User: What is the target, and where does the binder sit?

Expert: It is a phosphoesterase from Gammaproteobacteria, possibly a single domain. The site is mostly strands, bordered by loops and a helix.

User: Here is the target: MKLMFASDIHGSLPATERVLERFAQSGARWLIILGDVLNHGPRNALPEGYAPGEVAERLNSVAERIVAVRGNCDSEVDQMLLRFPMTAPWQQVLSERYRLFLTHGHLYSPDNLPPLAAGRWRCPGIWPYSYTGRGKTRRNLPL

And the starting 64-residue minibinder: SSLTLELFPVSPSFNPERFLASIQLVPLEDLDVTIKIFVLGDDDDDDDFDEYEIKIPPRRRSSQ

Predicted structure:
Amino acid sequence: MKLMFASDIHGSLPATERVLERFAQSGARWLIILGDVLNHGPRNALPEGYAPGEVAERLNSVAERIVAVRGNCDSEVDQMLLRFPMTAPWQQVLSERYRLFLTHGHLYSPDNLPPLAAGRWRCPGIWPYSYTGRGKTRRNLPL
Amino acid sequence: SSLTLELFPVSPSFNPERFLASIQLVPLEDLDVTIKIFVLGDDDDDDDFDEYEIKIPPRRRSSQ
Repeated sequence: MKLMFASDIHGSLPATERVLERFAQSGARWLIILGDVLNHGPRNALPEGYAPGEVAERLNSVAERIVAVRGNCDSEVDQMLLRFPMTAPWQQVLSERYRLFLTHGHLYSPDNLPPLAAGRWRCPGIWPYSYTGRGKTRRNLPL
Repeated sequence: SSLTLELFPVSPSFNPERFLASIQLVPLEDLDVTIKIFVLGDDDDDDDFDEYEIKIPPRRRSSQ
């Protein structure tokens, strides 16, 4: 099973086109959007090519393959434009082999994990560049 | 069984630690997990992506 994840499109049409092109090339079964689809935060900077109406039309063309969670910039008004549910604060994907718990990260973080079983997946703390804190491993490769 | 997660950042402010914290996996059987992370290049105006791969082995059986 392959799943593709994106988040923080913020109404950028160029970003949407890149996401959808990658989704088509990846062979992923589902596109999972982890929030902040059409809107953006404070007015410090507009996203590249901000066009939320066109973004909604593009995403709606594959709405049946999208799973989404609500981000901090998402609203019920945005839901009126999108043909997939995107206002849930979290989602689960259930299978016989695994369970996924999905958030945007504004409610749950490494310091505030959701109330799930202790046997959950953990990132090994070796993400190549940022997770290592500059001094743990040079390449962040599995040993 | 295998599961592949592809993480595709859409902005230069992408934070992979926050992205990974958004996804909690609970395996119900031995599961090979591959995480592919596409990271924007070193330039802000560069559309190229570097690909990184993290493999997470199944839970150890000898400790169970």

How do they fit together?

Expert: Every structure and outcome here is a computed prediction, not a laboratory measurement. The binder's first strand pairs with target M1 to F5, and its second with target R99 to F101. This design begins as the current lead, against which each variant is judged.

User: Is the E17V, I54L variant predicted to bind more strongly?

Expert: No, far more weakly. Neither binder residue touches the target consistently beforehand, and the variant has no reliable placement, so contacts don't explain the loss.

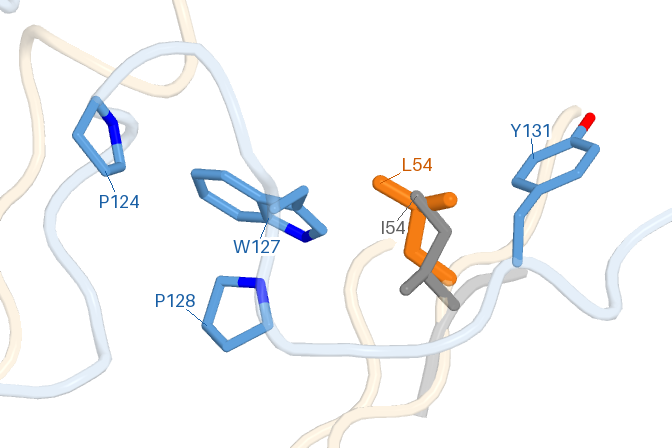
I54L near target W127 and Y131, with old side chains gray, new ones orange and target residues blue. These views use one predicted model apiece and draw its polar contacts as dashes; the text counts only contacts that most of the models share.

User: Describe the predicted binding of L5Y with Y52R.

Expert: It binds far more weakly, with no dependable fit. Binder L5 rests against target L3 and F5, while Y52 has no stable contact. Tyrosine may crowd that hydrophobic patch, but either mutation could be responsible.

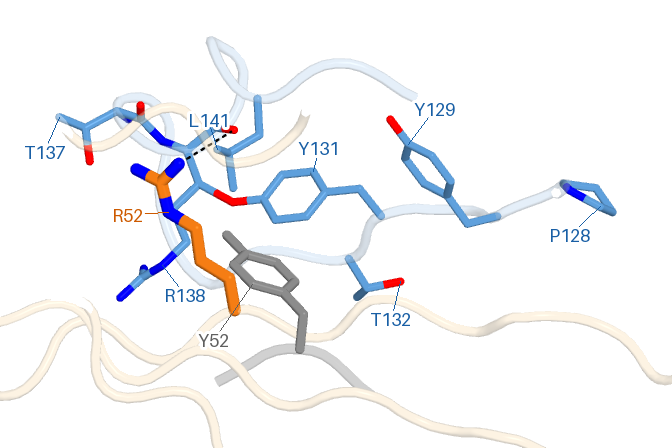
Y52R near target Y129, Y131 and T132.

User: Tighter or looser after I23R?

Expert: Much looser in the prediction, with the placement uncertain. Binder I23 nestles among target F5, L34 and L102, where burying a charge is probably costly.

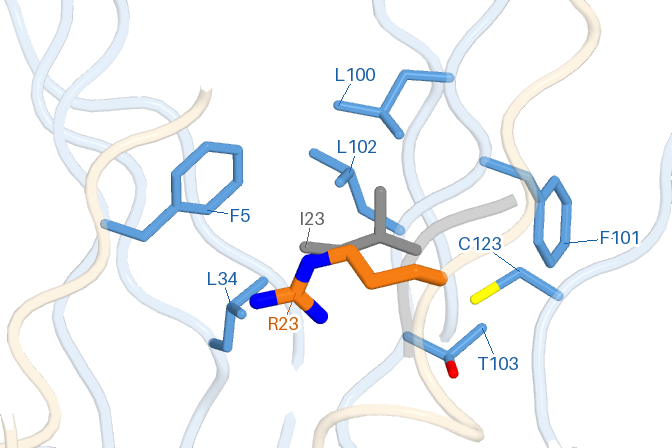
I23R among target F5, L34 and L102.

User: How does predicted binding shift, if at all, with L7I?

Expert: It hardly shifts. Leucine leans on target F5 and isoleucine only grazes it, so close contact here seems dispensable. The current lead stays.

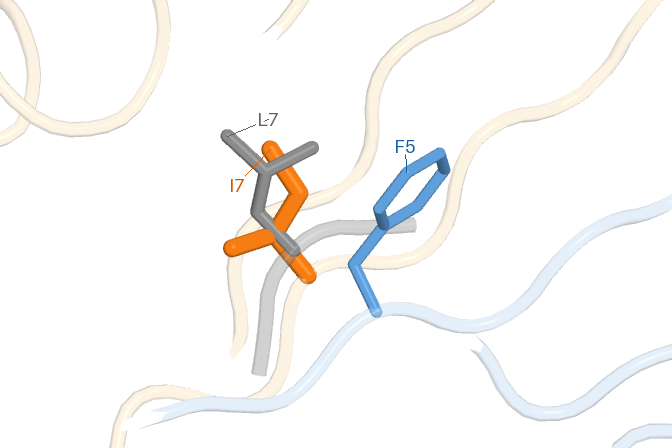
L7I beside target F5.

User: Is L31V a stronger binder?

Expert: No, it is predicted to be weaker. Valine keeps leucine's contact with target Y98 and adds target R97, so the contacts offer no clear explanation.

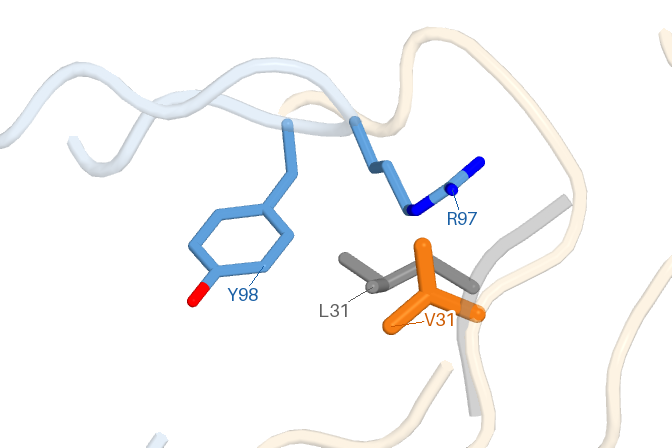
L31V beside target R97 and Y98.

User: Describe how Q24E with L25W binds.

Expert: Far more weakly, by prediction, and without a clear placement. Binder Q24 pairs backbones with target F101, and L25 touches target Y98, L100 and W121. Either the new charge or the bulk could disturb this strand.

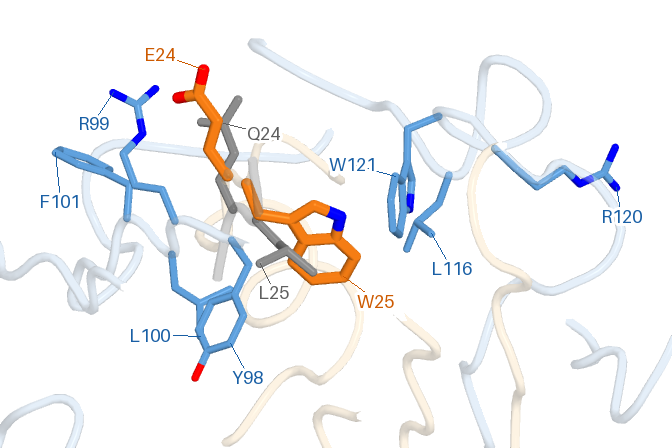
Q24E and L25W near target Y98, L100, F101 and W121.

User: Tighter or looser after V10N with F19N?

Expert: Much looser, as modelled, with no trustworthy fit. Binder V10 meets target D8 and I9, and F19 meets target F5, A6 and L34. Polar asparagines probably replace that hydrophobic packing poorly, though their effects can't be separated.

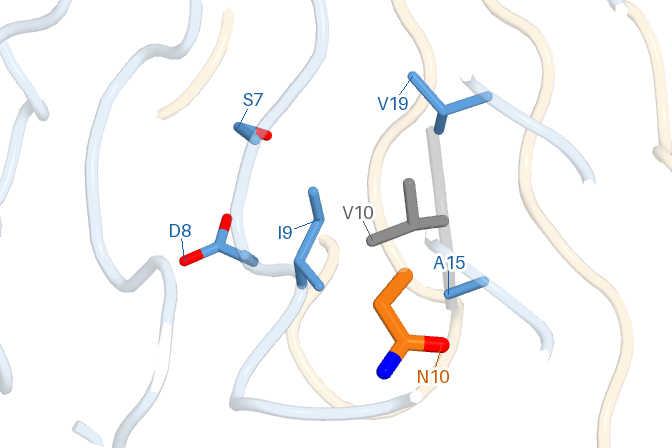
V10N near target D8 and I9.

User: How does predicted binding shift with L7F and E29P?

Expert: Sharply downward, leaving the placement unresolved. Phenylalanine may be too large beside target F5, and proline cannot form binder E29's salt bridge to target R97. Either could matter.

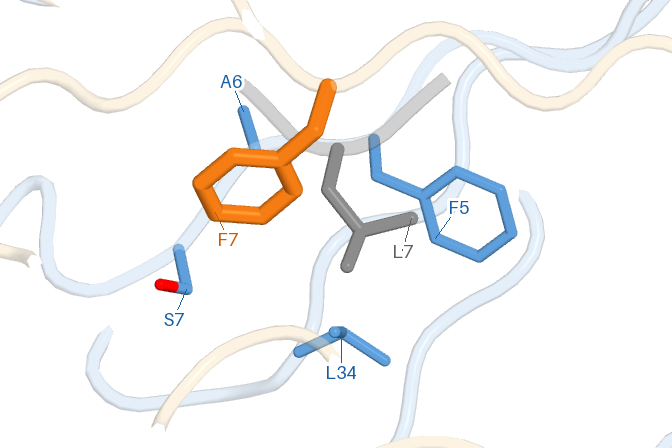
L7F near target F5, A6 and L34.

User: Is E6K a stronger binder?

Expert: No, weaker in the prediction, and its position is uncertain. Binder E6 forms salt bridges with target K2 and R22, which would likely repel lysine.

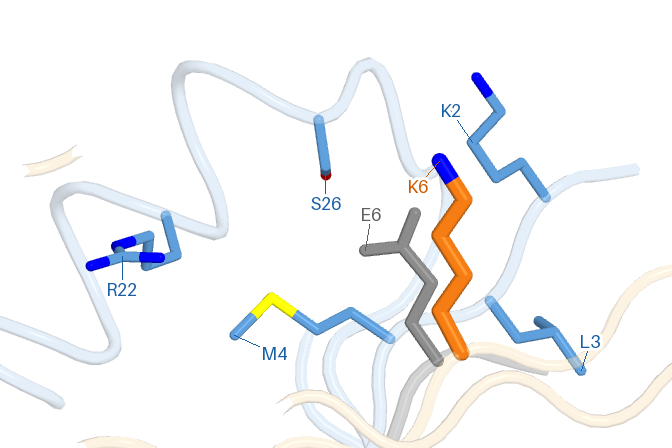
E6K near target K2 and R22.

User: Describe the predicted binding of I23W with I54L.

Expert: It binds more weakly, without a settled fit. Tryptophan may overfill the space beside target F5, L34 and L102, but I54L clouds the attribution.

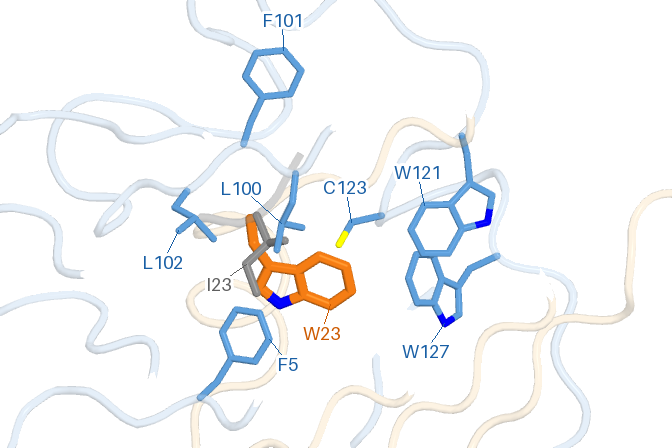
I23W near target F5, L100 and L102.

User: Tighter or looser after L25F?

Expert: Neither, really, in the prediction. Phenylalanine keeps target Y98 and L100 but loses W121, and the binder shifts, rearranging its first strand's contacts. The ring seems tolerated, but is not carried forward.

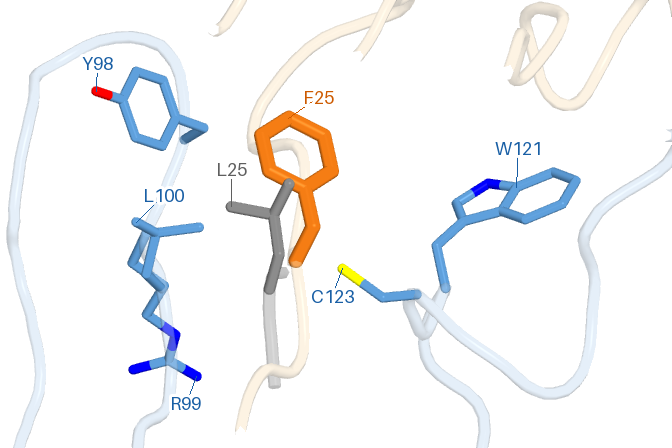
L25F near target Y98, L100 and W121.

User: How does predicted binding shift with L25N and V26A?

Expert: Far downward, with no reliable placement. Asparagine brings polarity to target Y98 and L100, and alanine offers target R120 less surface than valine. Both plausibly contribute.

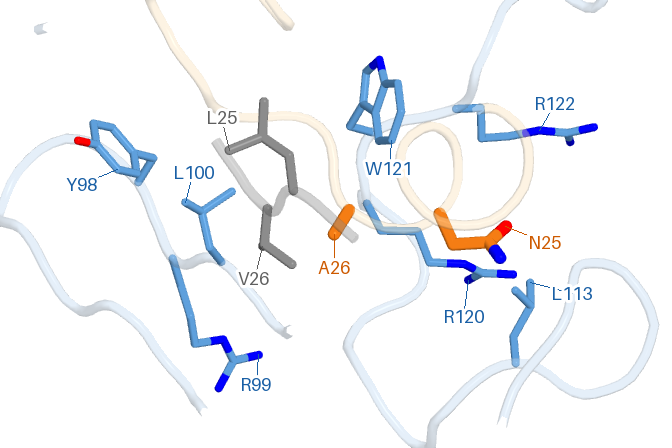
L25N and V26A, overlaid on the earlier design's pose, near target Y98, L100 and R120.

User: Is V10R a stronger binder?

Expert: No, it is predicted weaker, with an uncertain fit. Although target D8 offers an opposite charge, the spot beside target I9 may suit compact, nonpolar valine better.

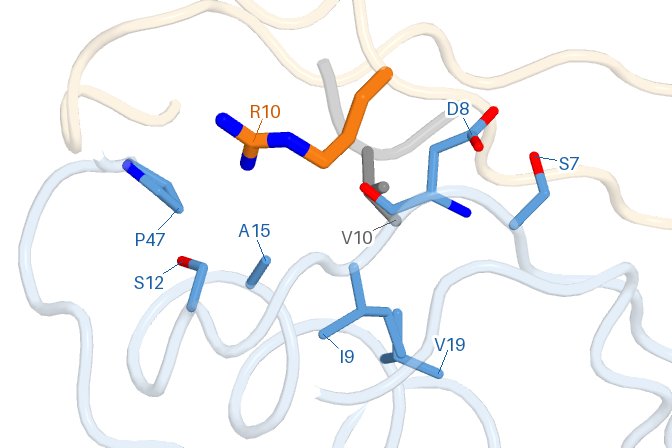
V10R near target D8, I9 and A15.

User: Describe how I35V binds.

Expert: Much as the current lead does, by prediction. Isoleucine has no lasting contact; valine touches target W127 as the binder shifts, to no evident benefit.

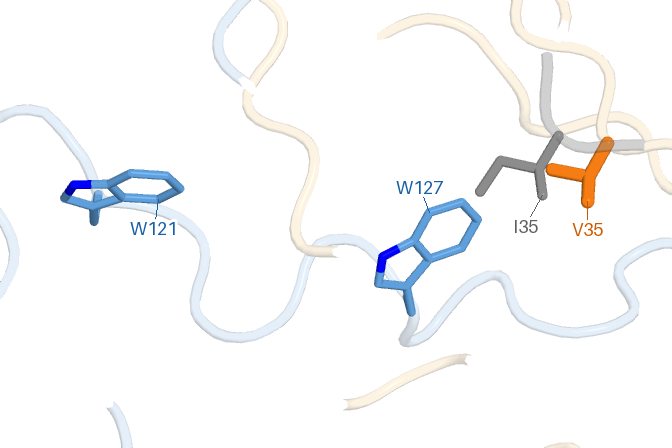
I35V near target W121 and W127.

User: Tighter or looser after E6Q with I56D?

Expert: Looser, as computed. Glutamine keeps the backbone bonds to target L3 and F5 but loses the salt bridges to K2 and R22. The binder shifts, and its previously unengaged position 56 gains a salt bridge to target R122. Together with E6K, this suggests that the acid at binder position 6 matters.

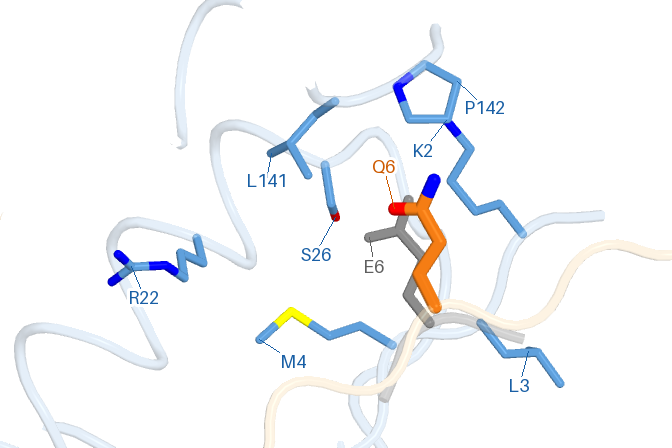
E6Q near target K2, L3 and R22.

User: How does predicted binding shift with L40F?

Expert: Upward, and this variant becomes the current lead. Neither side chain contacts the target consistently, though binder D50 gains a salt bridge to target K136. The effect may be indirect, through the binder's own fold.

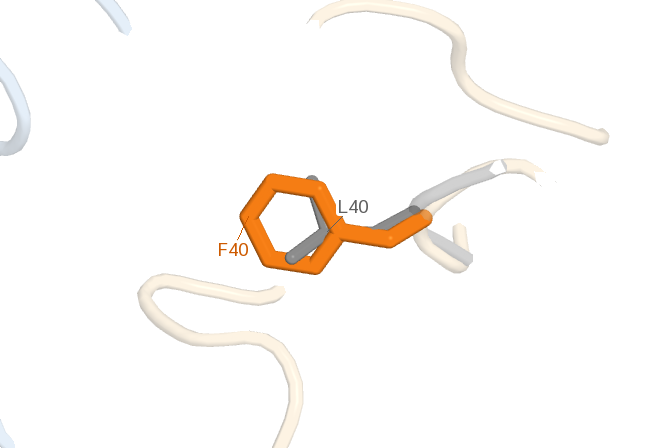
L40F, with no target residue close enough to draw.

User: Is S22N with V26T stronger than the new lead?

Expert: Yes, it is predicted stronger, and both mutations join L40F in the current lead. Asparagine keeps serine's backbone bond to target T103, while its amide adds hydrogen bonds to T103 and the H104 backbone. Threonine, branched like valine, keeps the pairing with target R99 and the contact with R120, and now also rests against R99. Binder Q24 gains contacts with target F101, L113 and G119. Neither mutation can be credited alone.

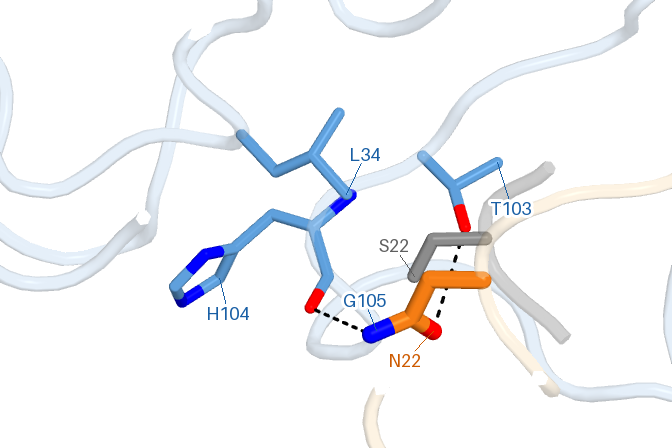
S22N near target T103, H104 and G105.

User: Describe the predicted binding of Q24M.

Expert: It binds about as well as the current lead, which stays. Methionine retains target F101 but trades the L113 contact and G119 hydrogen bond for packing against P114, W121 and R122, apparently an even exchange.

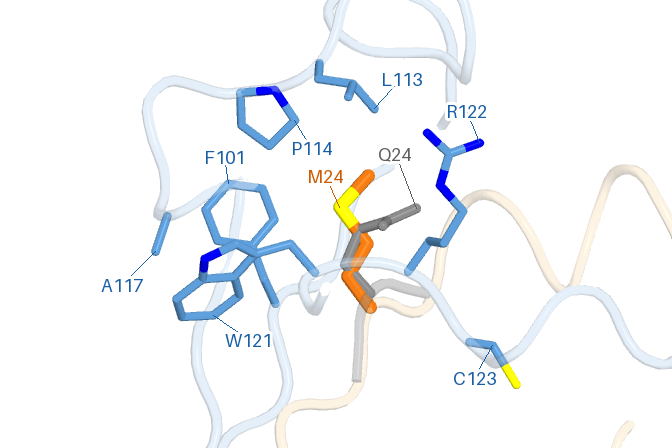
Q24M near target F101, L113, P114 and W121.

User: Tighter or looser after T4D?

Expert: Much looser in the prediction, so it is dropped. Aspartate keeps threonine's backbone bonds to target M1 and L3 and its contact with K2, so local contacts don't explain this. Its poor strand-forming tendency may: binder L3 loses target M1, and farther away, binder Q24 loses its packing against target F101 and L113.

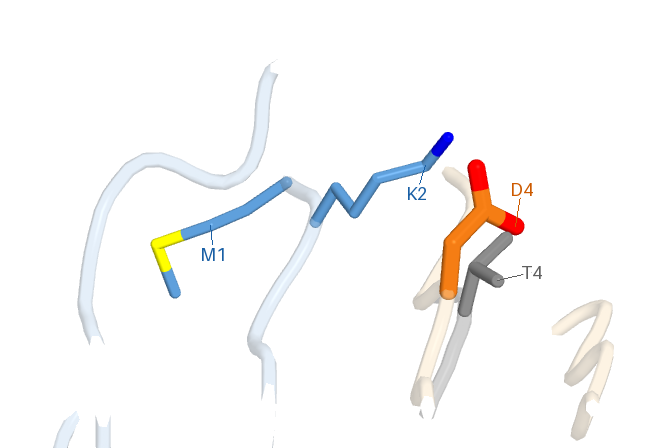
T4D beside target M1 and K2.

User: Which design is best overall?

Expert: The one carrying S22N, V26T and L40F, predicted to bind far better than the start, with a confidently modelled interface: SSLTLELFPVSPSFNPERFLANIQLTPLEDLDVTIKIFVFGDDDDDDDFDEYEIKIPPRRRSSQ

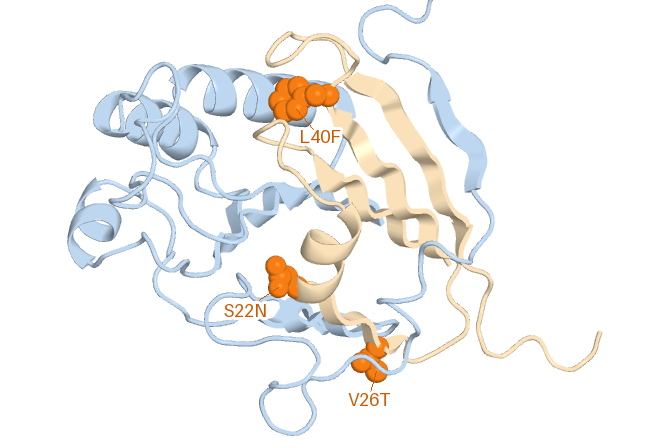
The final complex, with the target pale blue, the binder pale orange and the changed side chains as orange spheres.

User: What does this target want from a binder?

Expert: The predictions favor strands that pair with target M1 to F5 and R99 to F101, with binder E53 also pairing with target T132. Hydrophobic binder residues L5, F8, F19, I23 and L25 cover a surface including target L3, M4, F5, L34, Y98, L100 and L102. Position 25 accepts phenylalanine, position 7 isoleucine, and position 24 methionine.

Around that core, they favor an acid at binder position 6 facing target R22, threonine at 4, valine at 10 and leucine at 31. Asparagine at 22 with threonine at 26 helps as a pair, and phenylalanine at 40 seems to help indirectly.

They disfavor arginine at binder positions 10 and 23, lysine at 6 and aspartate at 4. Tryptophan at 23 or 25 and asparagine at 19 or 25 also look risky, though each appears only alongside another mutation.